The target was a PqqD family protein from Methanothrix, or possibly one domain of it. The site bound by the antibody Fv spanned helices, a short stretch of strand and the neighbouring loops.

Target sequence: MDTKETIHKCSNIKRRDTGSHLILFSLDTGMLLEFNFTAKFIWDICDGRTVEDIQALYAQEFEIGMDDAKSDVEDIIQILKTKGYVS

Starting heavy and light variable domains: VH: QVHLQQSGAELLRPGTSVKMSCKASGYSFTYYNMGWTKQRPGHGLEWIGDIIPYNGNTNYNEKFKGKATLTADKSSSTAYMQFSSLTSEDSAIYYCARADPKFFIIEPYDYWGQGTSVTVSS VL: DIILTQDELSNPVTSGESVSISCRSSKSAPLYGGYTSLNWFLQRPGQSPQLLIYLASYRFSGVSDRFSGSGSGTDFTLEISRVKAEDVGVYYCQQTLSGLSTFGGGTKLEIK

Backbone model:
């Protein structure tokens, strides 16, 4: 994944926050995805940011090493791309 | 290295309560979820609930609501489980285990504590 | 509520043979972020459980390639090839639905 790539939220996403986790429904794909606190954080900060910036913010927020943050953020973003939530 | 150190064995009377601990080391305590299980002698594993130390949110097996209380102390990297109104049915080994948060709501418990033995006798 | 059913093995297993352990869910396992919510654990006598397989088919770090997981929907299988004495214990499947976890009843593996 190109870490200088800028992430954009897809349109037509319906959001529901249950308090414990986030639910996103894509009107384009018909898919419903439940987000835990880490994926929710990425969703809330990702629009208009590079993967590299998202990785840095993630590492700071969760107080983890940068190598772990890079790996975890890439995995989560790849799922969001594949499932039609970001581009 | 990831390590979960649980508090020592407890011998308790019916009707009392107990608070056991699970001290985490070798990883970011607030980033990983912490789950708790019960295992009675000769029985299988029974999920009690979990806690997210990052925000304090909990989920409980309905069977244990009002019975178990899960808390976490970020400053000491320690998770706690308190059981109330003890009976002989609470005699078991209790395990804590951490779960990788990147798999959304799925909780693959990758590292387990050694267990806390609780014996409730009259 | 999800119920995970694990069958008993009918006979002790001969060392070096392969064994299949089943786990059946009362409801189709939902996908969370494209992952199947099914994990496998081994508990050796006198020890804490240890993770073997997560997300139905992924081996946890350090787990022998003699262990493999498969399945989807309601039917899941753990395969153990070339069974060794160290494989003796109880195998549990686990599933999470909407933040709530459930363990199967366990399947005891014995070697004759």
């Amino acid at each position: 994944m190109d870490t200088k790539e800028t992430i954009h939220k897809c349109s037509n996403i319906k959001r529901r926050d249950t308090g414990s986790h986030l639910i996103l429904f894509s009107l384009d794909t018909g898919m419903l995805l439940e987000f835990n606190f880490t994926a929710k954080f990425i969703w809330d900060i990702c629009d208009g940011r590079t993967v590299e910036d998202i990785q840095a913010l993630y590492a700071q927020e969760f107080e983890i090493g940068m190598d772990d943050a890079k790996s975890d953020v890439e995995d989560i973003i790849q799922i969001l791309k594949t499932k039609g939530y970001v581009s | 290295q990831v390590h979960l150190q649980q508090s020592g064995a407890e011998l308790l009377r019916p009707g009392t309560s107990v608070k056991m601990s699970c001290k985490a080391s070798g990883y970011s305590f607030t980033y990983y979820n912490m789950g708790w299980t019960k295992q009675r002698p000769g029985h299988g594993l029974e999920w009690i609930g979990d806690i997210i130390p990052y925000n304090g949110n909990t989920n409980y097996n309905e069977k244990f609501k009002g019975k178990a209380t899960l808390t976490a102390d970020k400053s000491s990297s320690t998770a706690y489980m308190q059981f109330s109104s003890l009976t002989s049915e609470d005699s078991a080994i209790y395990y804590c285990a951490r779960a990788d948060p990147k798999f959304f709501i799925i909780e693959p418990y990758d590292y387990w504590g050694q267990g806390t033995s609780v014996t409730v006798s009259s | 509520d999800i119920i995970l059913t694990q069958d008993e093995l009918s006979n002790p297993v001969t060392s070096g043979e392969s064994v299949s352990i089943s786990c059946r869910s009362s409801k189709s396992a939902p996908l969370y972020g494209g992952y199947t919510s099914l994990n496998w654990f081994l508990q050796r006598p006198g020890q804490s459980p240890q993770l073997l397989i997560y997300l139905a088919s992924y081996r946890f770090s350090g787990v022998s390639d003699r262990f493999s997981g498969s399945g989807s929907g309601t039917d899941f299988t753990l395969e153990i090839s070339r069974v060794k004495a160290e494989d003796v214990g109880v195998y549990y499947c686990q599933q999470t639905l909407s933040g709530l976890s459930t363990f199967g009843g366990g399947t005891k593996l014995e070697i004759k």

Numbering is sequential along each chain and follows no antibody scheme. All structures and binding outcomes here came from computation rather than experiment. Each trial was compared with the parent sequence, meaning the best design up to that point.

Trial 1 combined heavy Tyr54Phe and Asn55Gly with light Gly33Ser and Tyr35His. Heavy Tyr54 had packed against target Phe37, Glu61 and Phe62 and hydrogen-bonded to Glu61, while light Tyr35 had rested on target Ile79. The other two residues had made little or no contact. Together, the mutations pushed predicted binding sharply downward, and the parent was kept. No reliable complex was modelled. Loss of the Tyr54 hydroxyl may have contributed, but no single mutation could be blamed.

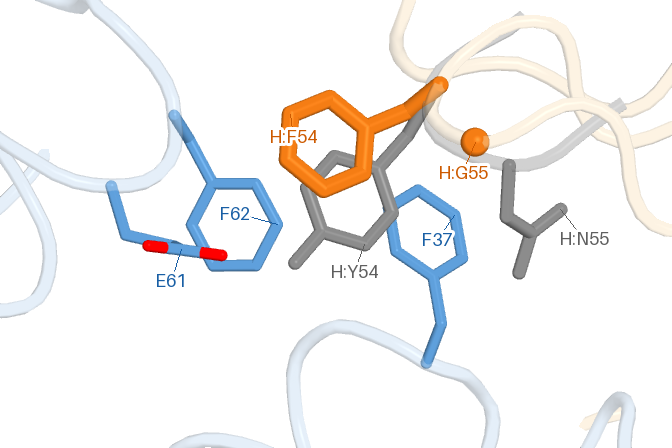
Heavy Tyr54Phe and Asn55Gly near target Phe37, Glu61 and Phe62, with old side chains in gray, new ones in orange and target residues in blue. The close-ups each come from a single predicted structure, whose polar contacts are dashed; only those that persist from model to model count as bonds in the text.

Trial 2 made heavy Tyr31Phe in CDR-H1. The tyrosine had lain against target Thr38, Tyr58, Phe62 and Ile64, hydrogen-bonding to Tyr58 and Asp72. This variant was predicted to bind worse and was dropped. Its placement on the target was uncertain. Phenylalanine lacks the hydroxyl, so it probably left Asp72 without a polar partner.

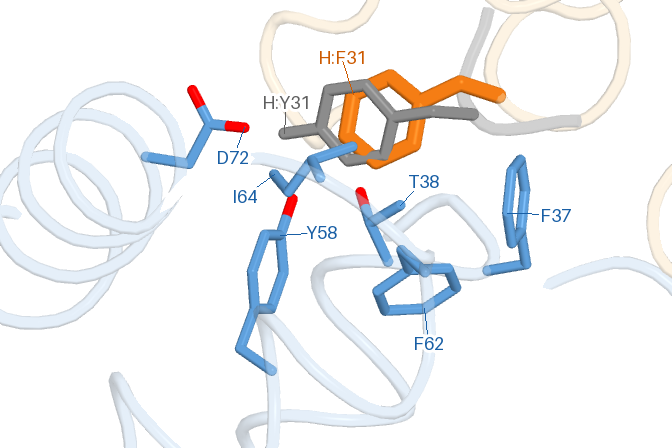
Heavy Tyr31Phe with target Phe37, Thr38, Tyr58, Phe62, Ile64 and Asp72.

Trial 3 replaced the same tyrosine, with its packing and hydrogen bonds, through heavy Tyr31Lys. Relative to the parent sequence, the variant was predicted to bind far better, and it became the new parent. Lysine kept the packing against target Thr38, Tyr58, Phe62 and Ile64 and formed a salt bridge with Asp72. Its methylene chain apparently satisfied the hydrophobic surface, while its charged tip suited the carboxylate better than a hydroxyl had.

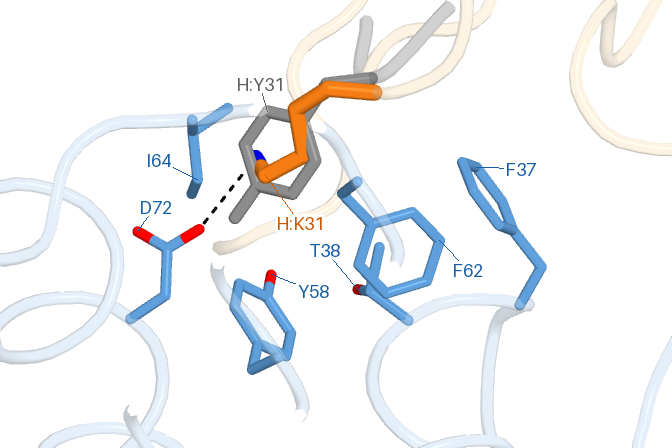
Heavy Tyr31Lys with target Phe37, Thr38, Tyr58, Phe62, Ile64 and Asp72.

Trial 4 introduced light Gly33Asn in CDR-L1, where glycine had only grazed target Leu33 and Lys83. The mutation left the antibody about equally potent in predicted binding and was not adopted. Asparagine packed against target Leu33 and hydrogen-bonded to the Glu34 backbone. However, heavy Phe104 and Glu107 lost hydrogen bonds to target Asn36, which may have cancelled the gain.

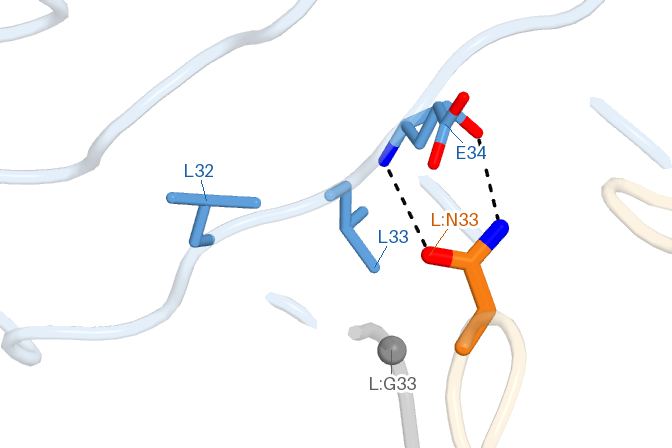
Light Gly33Asn with target Leu32, Leu33 and Glu34.

Trial 5 tested heavy Ser28His. This CDR-H1 serine had hydrogen-bonded to the backbone of target Phe62 and Glu63. Predicted binding suffered badly, and serine was retained. Histidine kept the Glu63 bond and packed against Glu63 and Ile64, but the Phe62 bond disappeared, as did distant contacts such as light Tyr35 with target Ile79. The larger ring probably could not approach the backbone without shifting the antibody.

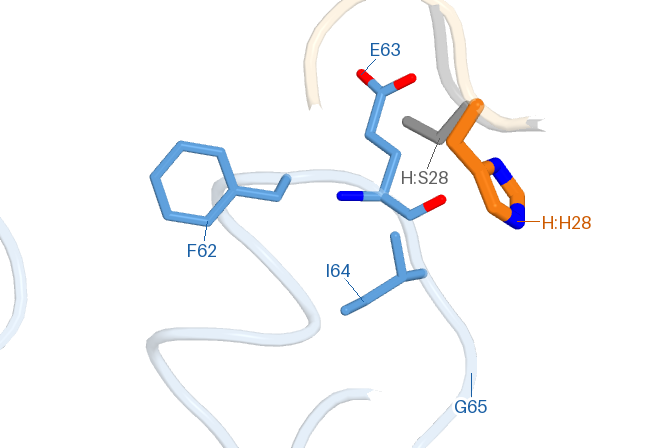
Heavy Ser28His with target Phe62, Glu63, Ile64 and Gly65.

Trial 6 made heavy Thr30Val, at a CDR-H1 residue that had scarcely reached target Phe37 and Phe62. Computed binding was higher, and the mutation was carried forward. Valine packed against target Phe62 and Glu63, and heavy Ile52 gained contact with target Ser20. Exchanging a hydroxyl for a methyl group preserved the branched shape and likely gave a better match to the aromatic ring.

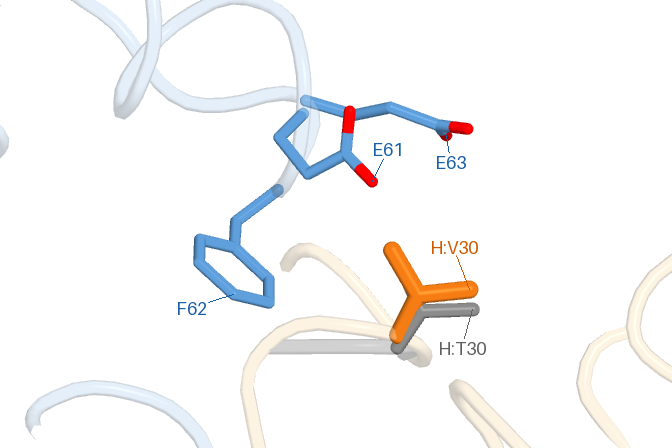
Heavy Thr30Val with target Glu61, Phe62 and Glu63.

Trial 7 introduced heavy Tyr32Asp, where tyrosine had made only marginal contact with target Phe37. The mutation drove predicted binding steeply downward and was discarded. Aspartate made no persistent contact. Heavy Val30 lost its packing, and heavy Ser28 lost its bond to target Glu63. The ring may have supported the shape of CDR-H1, and a negative charge may also have been unwelcome near this acidic surface.

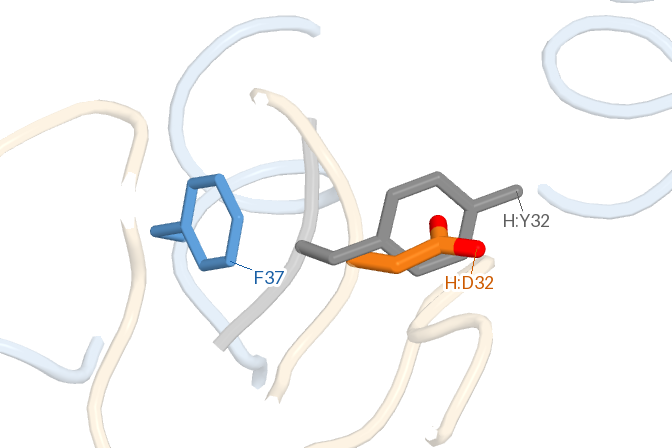
Heavy Tyr32Asp with target Phe37.

Trial 8 tested heavy Phe103Lys, at a CDR-H3 position with no lasting target contact. The variant was expected to bind about as well as the parent, which stayed in place. Lysine also failed to engage the target, consistent with an exposed position, and neighbouring contacts shifted without evident net effect.

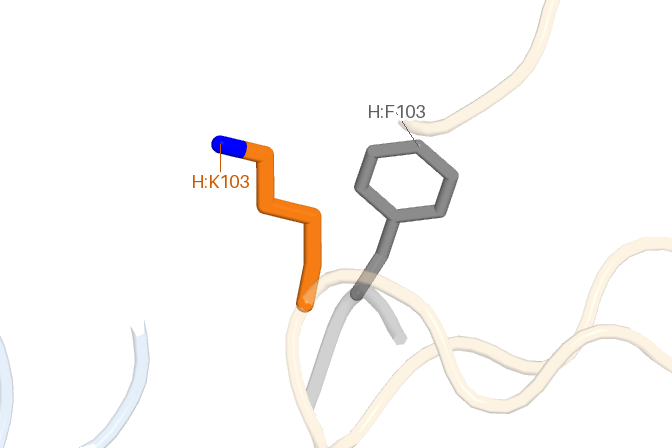
Heavy Phe103Lys, with no target residue close enough to be drawn.

Trial 9 made heavy Val30Phe, replacing the valine that had packed against target Phe62 and Glu63. Relative to the parent sequence, predicted binding was weaker, so valine stayed. Phenylalanine merely brushed target Phe37 and Phe62. Taken with the threonine result, this suggested that the position needed a compact side chain as well as a nonpolar one.

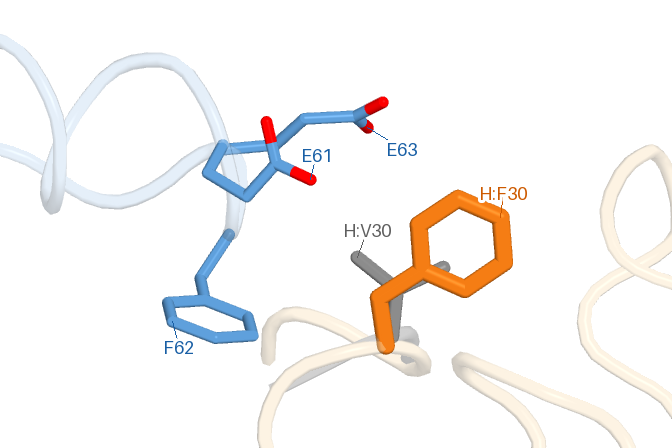
Heavy Val30Phe with target Glu61, Phe62 and Glu63.

Trial 10 introduced heavy Ile105His in CDR-H3, where isoleucine had rested on the target strand at Glu34 and Phe35. The mutation rendered the antibody less potent in predicted binding and was set aside. Histidine retained only the Glu34 contact, and heavy Phe104 lost a backbone hydrogen bond to target Asn36. The imidazole may have disturbed the seating of the loop along the strand.

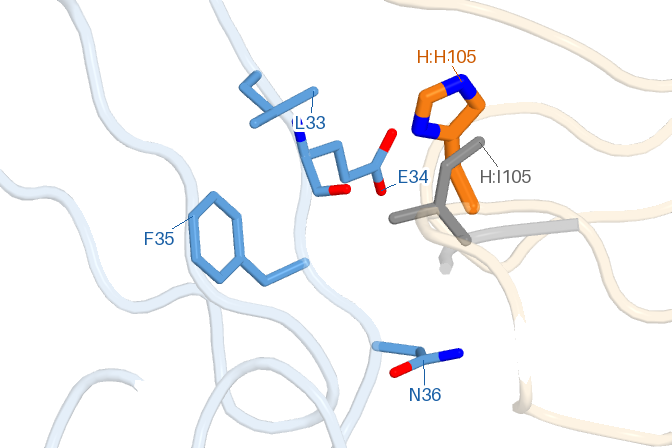
Heavy Ile105His with target Leu33, Glu34, Phe35 and Asn36.

Trial 11 combined heavy Asn33Met, Asn57Tyr, Phe103Lys and Ile105Tyr. Asn33 had packed against target Phe37, and Asn57 had touched target Ser20 and hydrogen-bonded to the Gly19 backbone. Phe103 had been free of steady contact, while Ile105 had lain on target Glu34 and Phe35. Predicted binding improved, and all four mutations entered the parent sequence.

Met33 still packed against target Phe37. Tyr57 covered target Gly19 and Ser20 and hydrogen-bonded to the Thr18 backbone, and heavy Asn59 gained a bond to Ser20. Lys103 and Tyr105 touched the target only lightly. Fuller coverage of the target loop and a less polar neighbour for Phe37 were plausible explanations, but neither was isolated. Phe103Lys alone had made little difference.

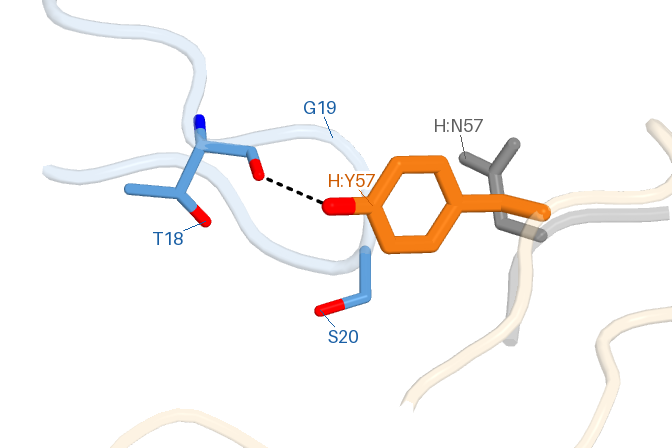
Heavy Asn57Tyr with target Thr18, Gly19 and Ser20.

Trial 12 tested heavy Met33Phe at the methionine adjoining target Phe37. Modelled binding was lower, and methionine was kept. Phenylalanine packed against both Asn36 and Phe37 of the target, but heavy Lys102 and Phe104 lost backbone hydrogen bonds to Asn36, although heavy Pro101 regained one. The rigid ring probably crowded CDR-H3 where a flexible chain had fitted.

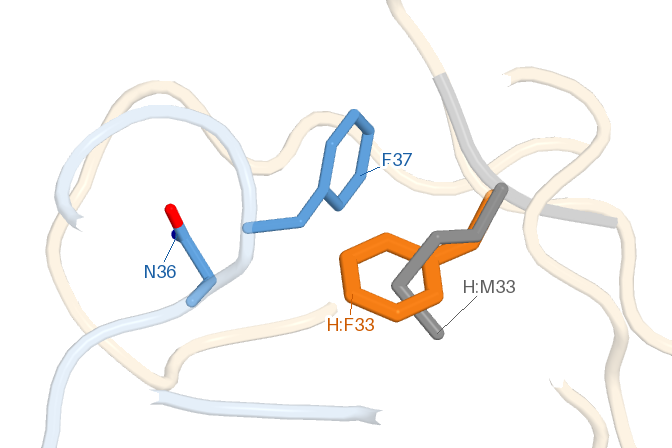
Heavy Met33Phe with target Asn36 and Phe37.

Trial 13 made heavy Lys103Tyr, where lysine had skimmed target Asn36, Ile76 and Ile79. The mutation moved predicted binding downward and was not kept. Tyrosine packed against and hydrogen-bonded to target Asp75, and its backbone bonded to Asn36. Heavy Lys102 and Phe104 again lost backbone bonds to Asn36, and heavy Asn59 lost its bond to target Ser20. Reaching Asp75 may have pulled the loop out of a more favorable arrangement.

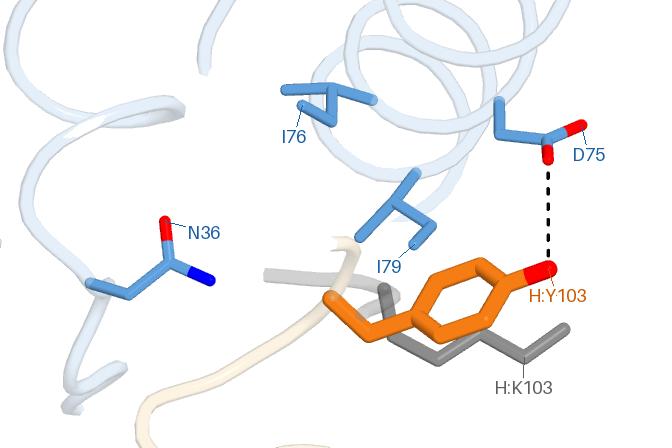
Heavy Lys103Tyr with target Asn36, Asp75, Ile76 and Ile79.

Trial 14 introduced heavy Ile52Phe in CDR-H2, where isoleucine had packed against target Ser20 and Phe37. This variant was predicted to bind far worse and was rejected. The modelled complex was too uncertain to assign contacts, but the ring was plausibly too bulky for the space beside Phe37.

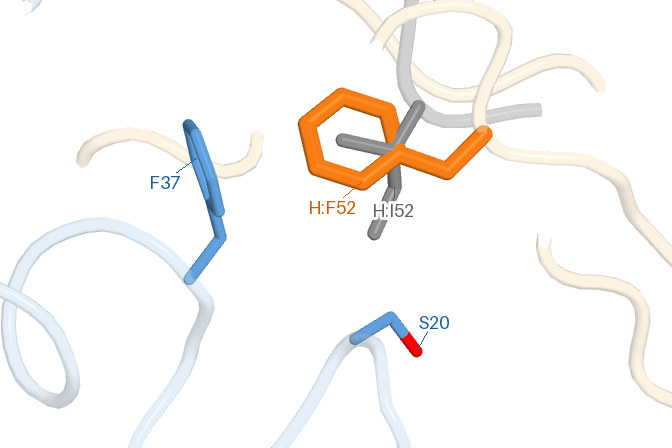
Heavy Ile52Phe with target Ser20 and Phe37.

Trial 15 tested heavy Tyr32Phe, at the tyrosine bordering target Phe37. Relative to the parent sequence, predicted binding was about the same, and the parent was unchanged. Phenylalanine made the same faint contact. Set beside the aspartate result, this suggested that the ring mattered and the hydroxyl was dispensable.

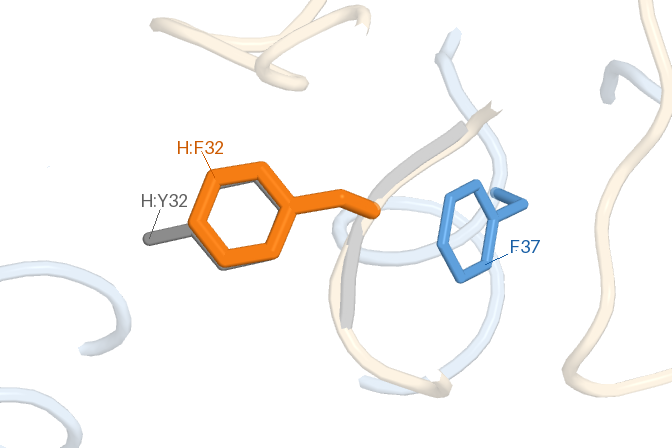
Heavy Tyr32Phe with target Phe37.

The best design overall came from trial 11 and carried heavy Thr30Val, Tyr31Lys, Asn33Met, Asn57Tyr, Phe103Lys and Ile105Tyr, with the light chain unchanged. It was predicted to bind far better than the starting antibody, through a confidently modelled interface.

Final sequences: VH: QVHLQQSGAELLRPGTSVKMSCKASGYSFVKYMMGWTKQRPGHGLEWIGDIIPYNGYTNYNEKFKGKATLTADKSSSTAYMQFSSLTSEDSAIYYCARADPKKFYIEPYDYWGQGTSVTVSS VL: DIILTQDELSNPVTSGESVSISCRSSKSAPLYGGYTSLNWFLQRPGQSPQLLIYLASYRFSGVSDRFSGSGSGTDFTLEISRVKAEDVGVYYCQQTLSGLSTFGGGTKLEIK

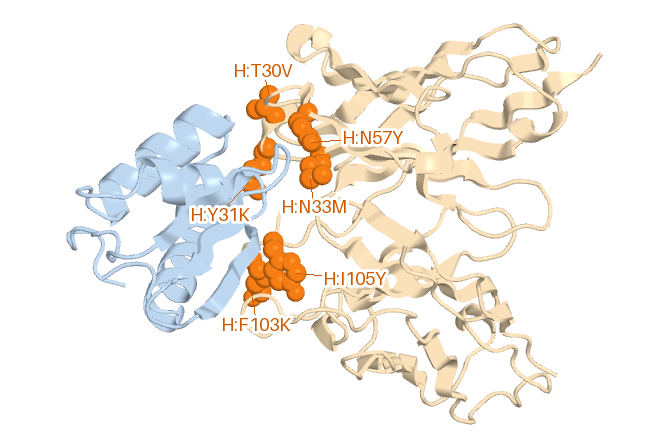
The final complex, with the target in pale blue, the antibody in pale orange and side chains differing from the start as orange spheres.

Overall, the predictions favored a lysine at heavy 31, lying across target Tyr58, Phe62 and Ile64 to pair with Asp72. Beside it, they favored a small hydrogen-bonding residue at heavy 28, a compact nonpolar one at heavy 30 and an aromatic ring at heavy 32. Target Phe37 was enclosed by heavy Met33, Ile52, Tyr54 and Pro101, and heavy Tyr57 and Asn59 held the target loop from Thr18 to Ser20. CDR-H3 gripped target Asn36 through backbone hydrogen bonds and laid heavy Phe104 on target Leu33, Phe35 and Ile79, while light Tyr32 and Ser98 bonded to target Glu34. The predictions disfavored bulky rings at heavy 28, 30, 33 and 52, phenylalanine at heavy 31, aspartate at heavy 32 and histidine at heavy 105. New side-chain contacts brought no predicted benefit when they came at the cost of the existing backbone hydrogen bonds to target Asn36 or Phe62.